Designing a minibinder against ribosomal protein L35Ae

The target is the 50S ribosomal protein L35Ae from a Nitrososphaeria archaeon, and the binder is a helical protein of 85 residues. All structures and binding effects here are computed, not measured, and may be mistaken.

Target sequence: MAWLIGYVLSERFKRSGRSKKKKDYILDFPGVNDKETASLLVGREIEYRDNFVRVEGKIVRTHGVRGRVRARFTKPLPGGFWKGKVYLRVDKPVLEVAKYVEGSYQTV

Starting design: MPKVKEMREQQKELRKIFREVIKRDSKDAKLTIKLLKKALKRMFKRFLKELEKMKKEGKEESEDYYELKELIKEMEELLKEIEKA

The starting design meets the target with two helices. From the first, Gln10, Glu13 and Leu14 surround the target's Tyr100, while Ile17 and Val21 rest on its Val97 and Pro93. From the second, Leu31, Leu35 and Leu36 cover a nonpolar stretch made of the target's Leu40, Val94, Val97 and Ala98. The binder's Asp28, Lys34 and Lys38 form salt bridges with the target's Arg44, Glu36 and Asp34, respectively. Each trial makes one or more swaps in the template, meaning the best binder so far.

1. Relative to the template, arginine in place of Leu35 makes a far poorer binder in the prediction. The leucine, in the second helix, lies against the target's Val97 and Ala98, whereas the variant finds no reliable pose. Burying a charge on this nonpolar surface is probably too costly.

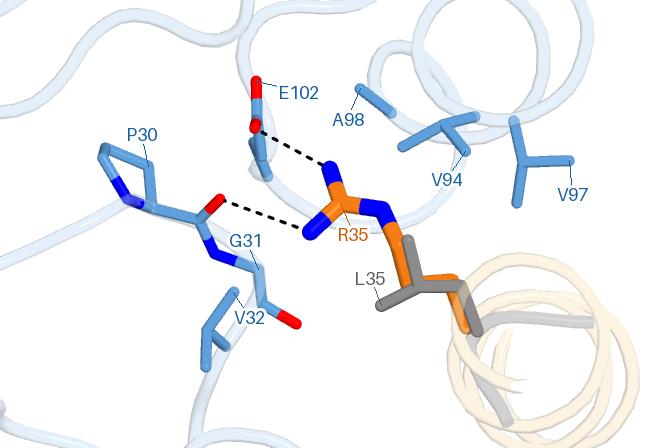
Arginine in place of Leu35 near the target's Val94, Val97 and Ala98, with the old side chain gray, the new one orange and target residues blue. Throughout, dashed lines are the polar contacts of just the one model drawn; some don't hold up in repeat predictions, and the text doesn't count them.

2. With leucine in place of Met43, predicted binding comes out about equal to the template's. The methionine, farther along the second helix, touches the target's Tyr100, and leucine keeps no lasting contact. That touch seems to contribute little, and methionine stays.

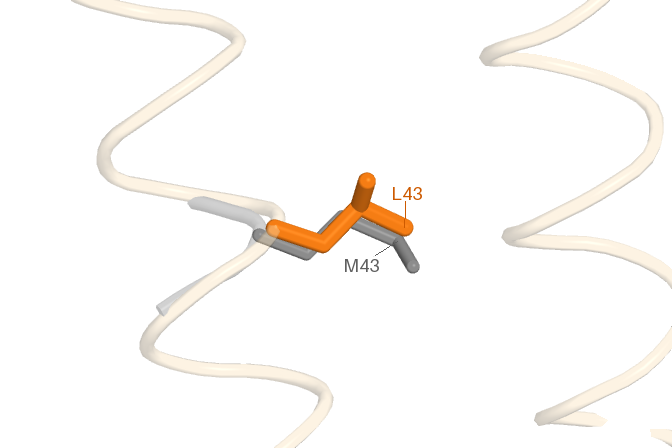
Leucine in place of Met43, with the old binder overlaid on the new pose and no target residue near enough to draw.

3. Here is the takeaway for valine in place of Leu14: modelled binding deteriorates. Both side chains reach from the first helix to the target's Tyr100, and the binder's Ile17 even gains a contact with the target's Glu96. The contacts do not account for the loss.

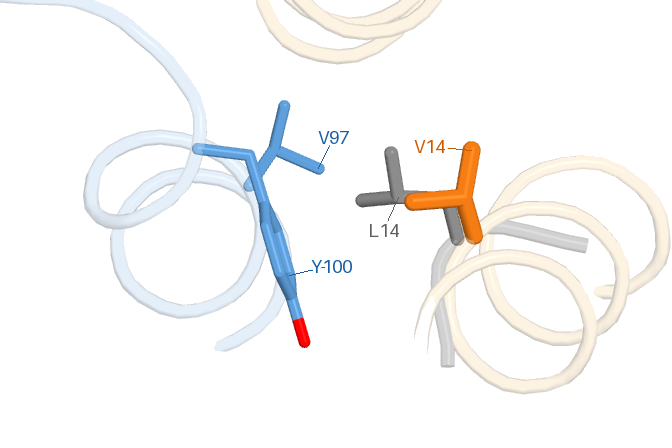
Valine in place of Leu14 beside the target's Val97 and Tyr100.

4. If tyrosine in place of Ile17, aspartate in place of Leu31 and histidine in place of Arg42 go ahead, the template is expected to remain much the better binder. The original residues meet the target's Val97, its Leu40 and Val94, and its Val101 backbone, respectively. The variant has no dependable pose. Aspartate on a nonpolar patch is a plausible culprit, but no swap is tested alone.

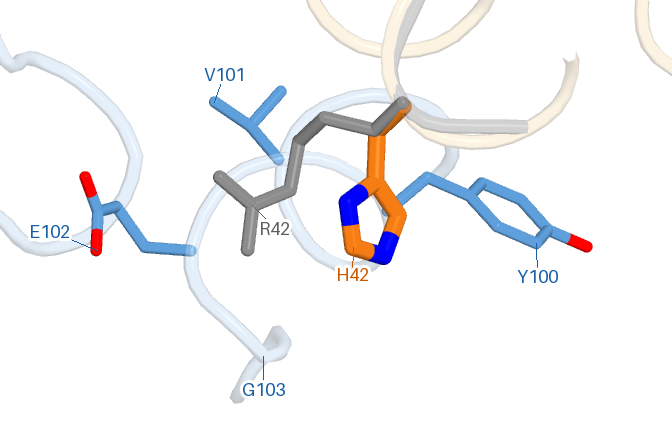
Histidine in place of Arg42 near the target's Tyr100 and Val101, with the variant overlaid on the earlier pose.

5. With the template as the baseline, serine in place of Lys38 lowers predicted affinity. This second-helix lysine forms a salt bridge with the target's Asp34, hydrogen-bonds to Asn33 and leans on Val101. Serine only grazes the target's Gly31 and Asn33, suggesting that the position benefits from both length and positive charge.

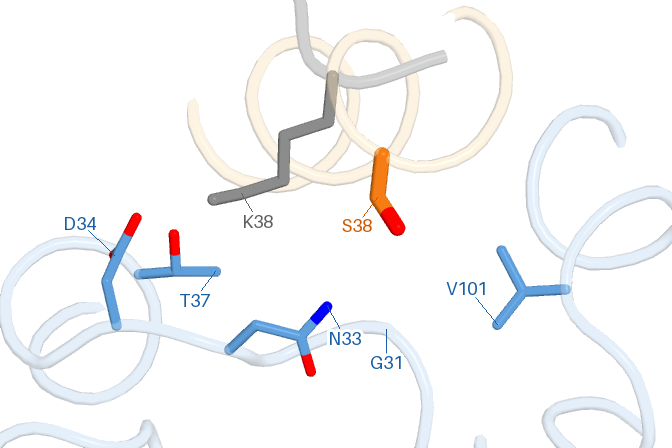
Serine in place of Lys38 near the target's Asn33, Asp34 and Val101.

6. Relative to the template, lysine in place of Glu13 gives a better predicted binder. The glutamate, in the first helix, hydrogen-bonds to the target's Tyr100 but sits near its negatively charged Glu96. Lysine hardly reaches either, so the gain probably comes from relieving repulsion. This design becomes the template.

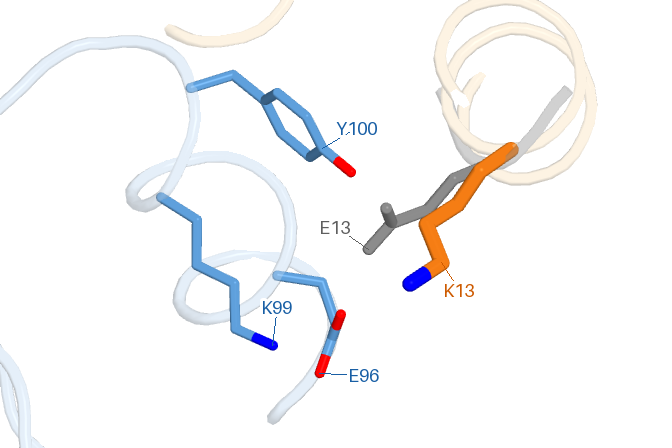
Lysine in place of Glu13 near the target's Glu96 and Tyr100.

7. With methionine in place of Val21, tryptophan in place of Leu36 and lysine in place of Arg42, computed binding comes out far weaker than the template's. Each new residue keeps its predecessor's partner on the target: Pro93, Val97 and the Val101 backbone, respectively. The contacts leave the drop unexplained, though the bulky tryptophan may fit poorly.

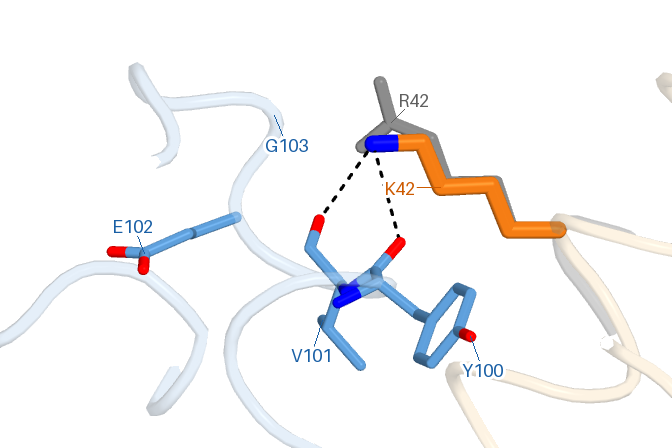
Lysine in place of Arg42 beside the target's Tyr100 and Val101.

8. The takeaway for lysine in place of Arg24, tyrosine in place of Leu36 and tyrosine in place of Lys38 is that predicted binding deteriorates sharply. Position 24, in a loop, loses only a faint touch on the target's Pro93. The binder's Tyr36 scarcely meets the target's Val97, and Tyr38 keeps nearby contacts but gives up the salt bridge to the target's Asp34. Either tyrosine could be costly, and their effects cannot be separated.

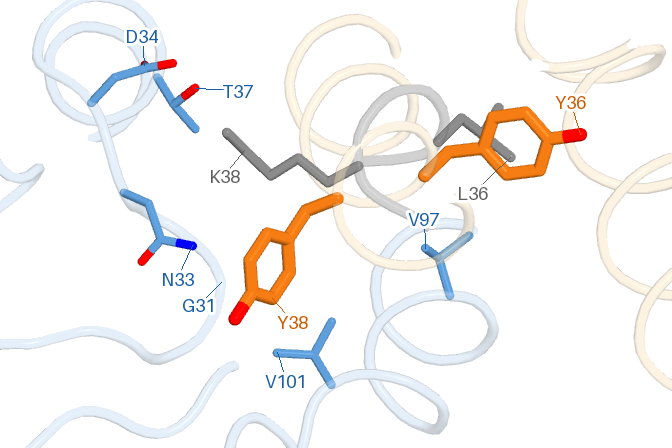
Tyrosines in place of Leu36 and Lys38 near the target's Asn33, Asp34, Val97 and Val101.

9. If asparagine in place of Gln10, glutamate in place of Lys34 and methionine in place of Leu35 go ahead, the template is predicted to be outperformed. Asn10 keeps contact with the target's Tyr100, adds a hydrogen bond to it and reaches Tyr105. The binder's Glu34 trades the salt bridge with the target's Glu36 for a contact with its Leu40. Met35 spreads over the target's Gly31, Val94 and Ala98, where leucine had been touching Val97. A flexible, uncharged chain may suit that patch, but the credit belongs to the set, and all three swaps enter the template.

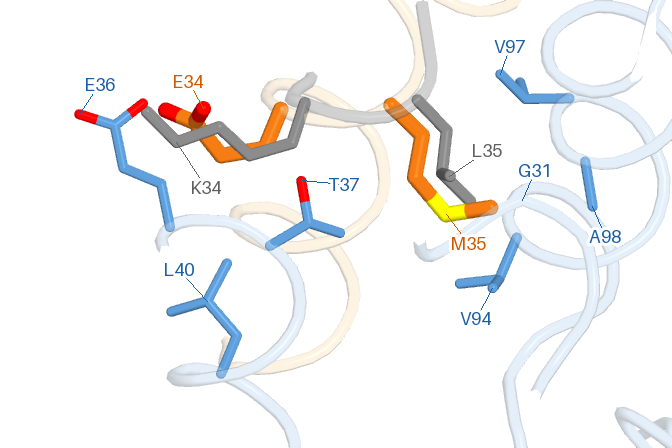
Methionine in place of Leu35 and glutamate in place of Lys34 near the target's Glu36, Leu40, Val94 and Ala98.

10. Against the template, histidine in place of Arg46 keeps modelled affinity near baseline. The arginine, late in the second helix, lies on the target's Tyr105 and Gln106, while histidine has no stable partner. These peripheral contacts appear dispensable, and the template is unchanged.

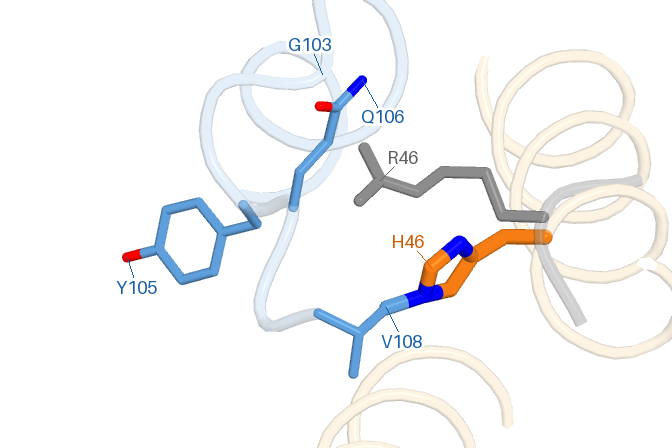
Histidine in place of Arg46 near the target's Tyr105 and Gln106.

11. Relative to the template, serine in place of Leu36 is predicted to make a much poorer binder. Leucine sits against the target's Val97, which serine only brushes, and the binder's Val21 and Lys38 lose their contact with Pro93 and salt bridge with Asp34 on the target. Taken with the tryptophan and tyrosine variants, this suggests that a medium-sized nonpolar residue fits best, perhaps partly by supporting the binder's own helices.

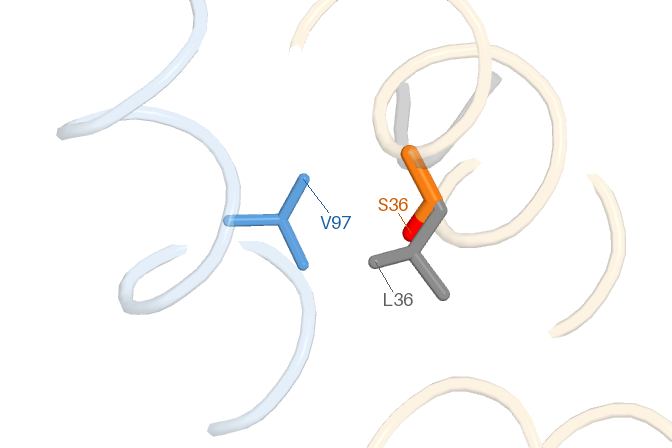
Serine in place of Leu36 beside the target's Val97.

12. With glutamine in place of Glu6, methionine in place of Leu31 and lysine in place of Arg42, predicted binding comes out weaker than the template's. Gln6 newly reaches the target's Val108, and Met31 adds the target's Thr37 to leucine's partners. However, Lys42 lacks arginine's hydrogen bond to the target's Val101 backbone, and the binder's Asn10 and Ala39 lose their hydrogen bond and contact with Tyr100. No single cause stands out, but added contacts evidently do not guarantee a gain.

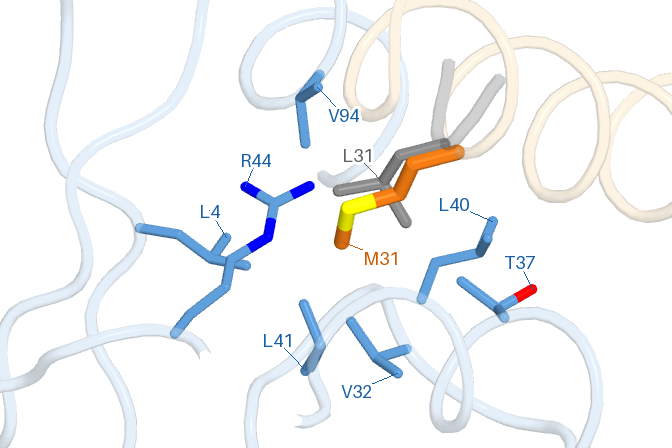
Methionine in place of Leu31 among the target's Thr37, Leu40, Leu41 and Val94.

13. For arginine in place of Glu6, the takeaway is that computed binding holds steady. Neither residue, near the start of the first helix, consistently touches the target, which probably explains why reversing the charge matters so little. Glutamate stays.

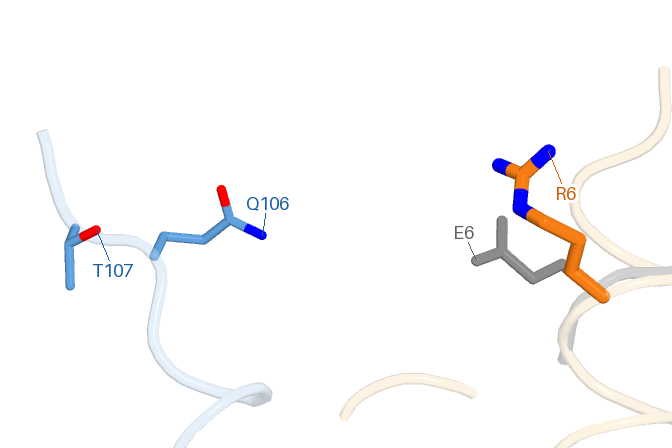
Arginine in place of Glu6 near the target's Gln106 and Thr107.

14. If glutamate in place of the binder's Leu40 goes ahead, the modelled outcome is that it outperforms the template. The leucine, in the second helix, has no regular partner, while glutamate hydrogen-bonds to the target's Tyr100. A carboxylate is a good acceptor for a tyrosine hydroxyl, and this seems to outweigh the loss of the binder's Asn10 and Arg42 hydrogen bonds to Tyr100 and Val101, and of Leu36's contact with Val97. The swap joins the template.

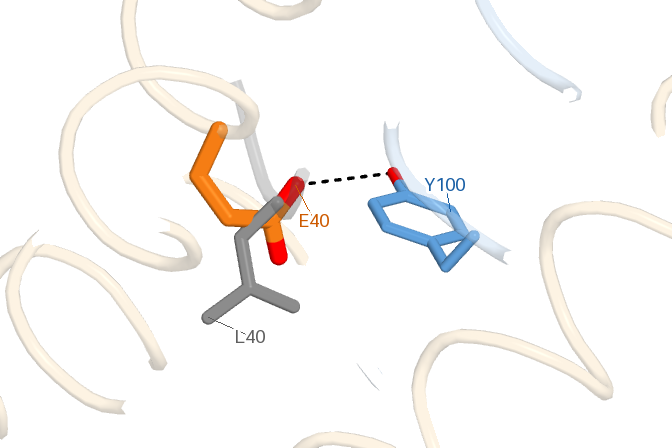
Glutamate in place of the binder's Leu40 beside the target's Tyr100.

15. Taking the template as the baseline, asparagine in place of Asp28 leaves predicted affinity about level. Early in the second helix, aspartate forms a salt bridge with the target's Arg44 but also sits near its negative Asp91. Asparagine hydrogen-bonds to Arg44 and still touches the target's Val90, Asp91 and Val94. Lost attraction and lost repulsion may cancel, and aspartate is kept.

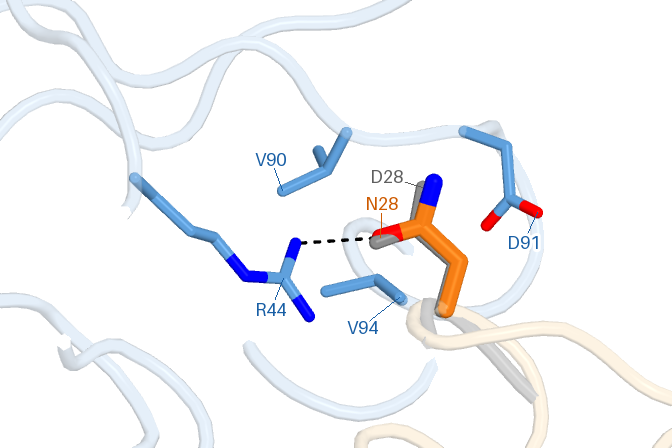
Asparagine in place of Asp28 among the target's Arg44, Val90, Asp91 and Val94.

16. Relative to the template, lysine in place of Arg42, phenylalanine in place of Arg46 and asparagine in place of Glu50 make a roughly equivalent binder in the prediction. Lys42 stays on the target's Tyr105 but drops arginine's hydrogen bonds to it and to Ser104. Phe46 picks up the target's Val108, and position 50 stays out of contact. The effects may be small or offsetting, and none of the swaps is adopted.

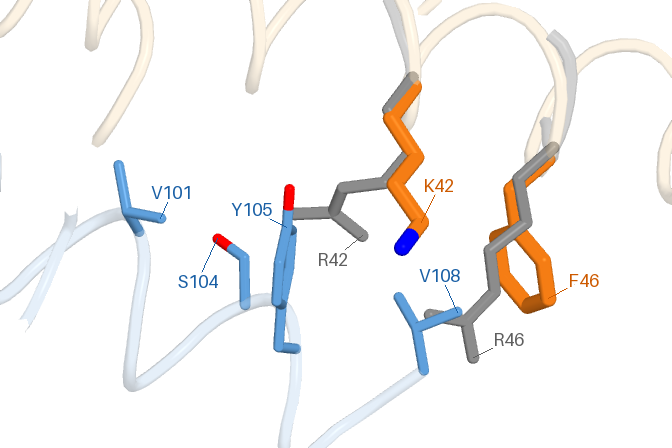
Lysine in place of Arg42 and phenylalanine in place of Arg46 near the target's Ser104, Tyr105 and Val108.

17. With glutamate in place of Lys27, histidine in place of Asp28 and tyrosine in place of Thr32, binding is expected to be far weaker than the template's. Glu27 removes a positive charge near the target's Arg44. His28 replaces the salt bridge to Arg44 with a hydrogen bond and leaves the target's Val94, which Tyr32 now touches along with Pro93 and Val97. Since asparagine gives up that bridge harmlessly, crowding by the two rings is a likelier cause, though the contacts do not establish it.

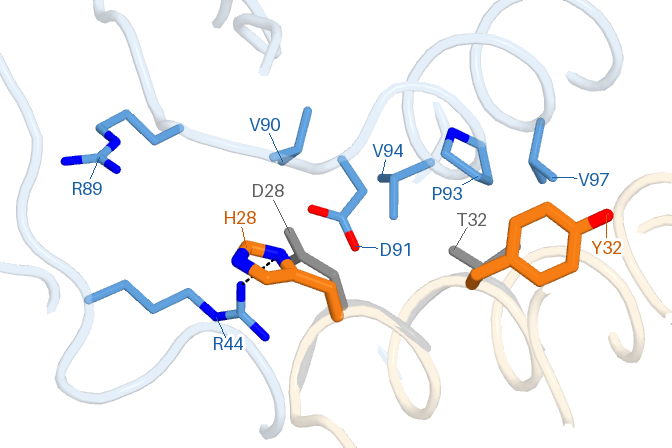
Histidine in place of Asp28 and tyrosine in place of Thr32 near the target's Arg44, Asp91, Pro93 and Val94.

18. Here is the takeaway for proline in place of Leu14, phenylalanine in place of Arg46 and methionine in place of Glu67: predicted binding holds steady. Pro14 keeps leucine's contact with the target's Tyr100, Phe46 reaches its Val108, and position 67, in the third helix, touches the target neither before nor after. Proline usually strains a helix, so the tie is surprising. The binder's Gln11 and Leu36 gain contacts with Tyr100, which may compensate. The template stays.

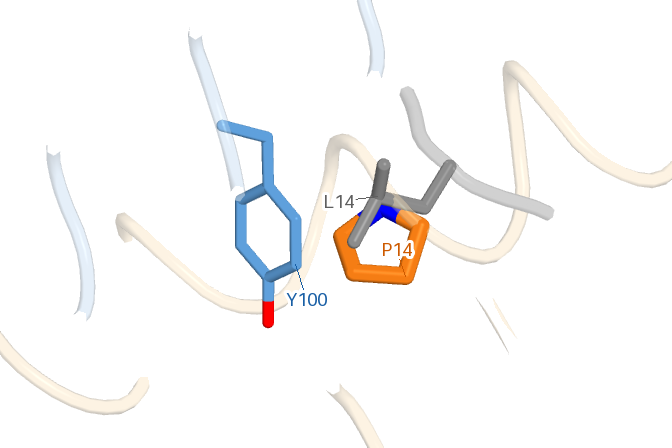
Proline in place of Leu14 beside the target's Tyr100.

The best design overall comes from trial 14 and carries Asn10, Lys13, Glu34, Met35 and Glu40. It is predicted to bind far better than the starting design, with a confidently modelled interface.

Final design: MPKVKEMRENQKKLRKIFREVIKRDSKDAKLTIEMLKKAEKRMFKRFLKELEKMKKEGKEESEDYYELKELIKEMEELLKEIEKA

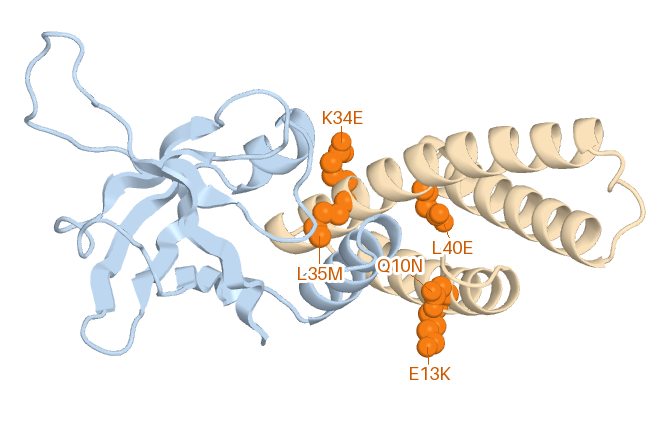
The final complex, with the target pale blue, the binder pale orange and the side chains changed from the start as orange spheres.

The predictions favor a nonpolar center over the target's Leu40, Val94, Val97 and Ala98, supplied by the binder's Leu31, Met35 and Leu36, with Ile17 and Val21 alongside. Around it, they favor a long positive side chain at binder position 38 for the target's Asp34, a hydrogen-bond acceptor such as glutamate at 40 for Tyr100, and aspartate or asparagine at 28 for Arg44. They prefer lysine to glutamate at 13, near the target's Glu96, and leucine to valine at 14. Binder positions 6, 43 and 46 look tolerant. The predictions argue against a charge at 35 and serine at 36 or 38, and, less firmly because those swaps come in groups, against aspartate at 31 and bulky rings at 28, 32 and 36.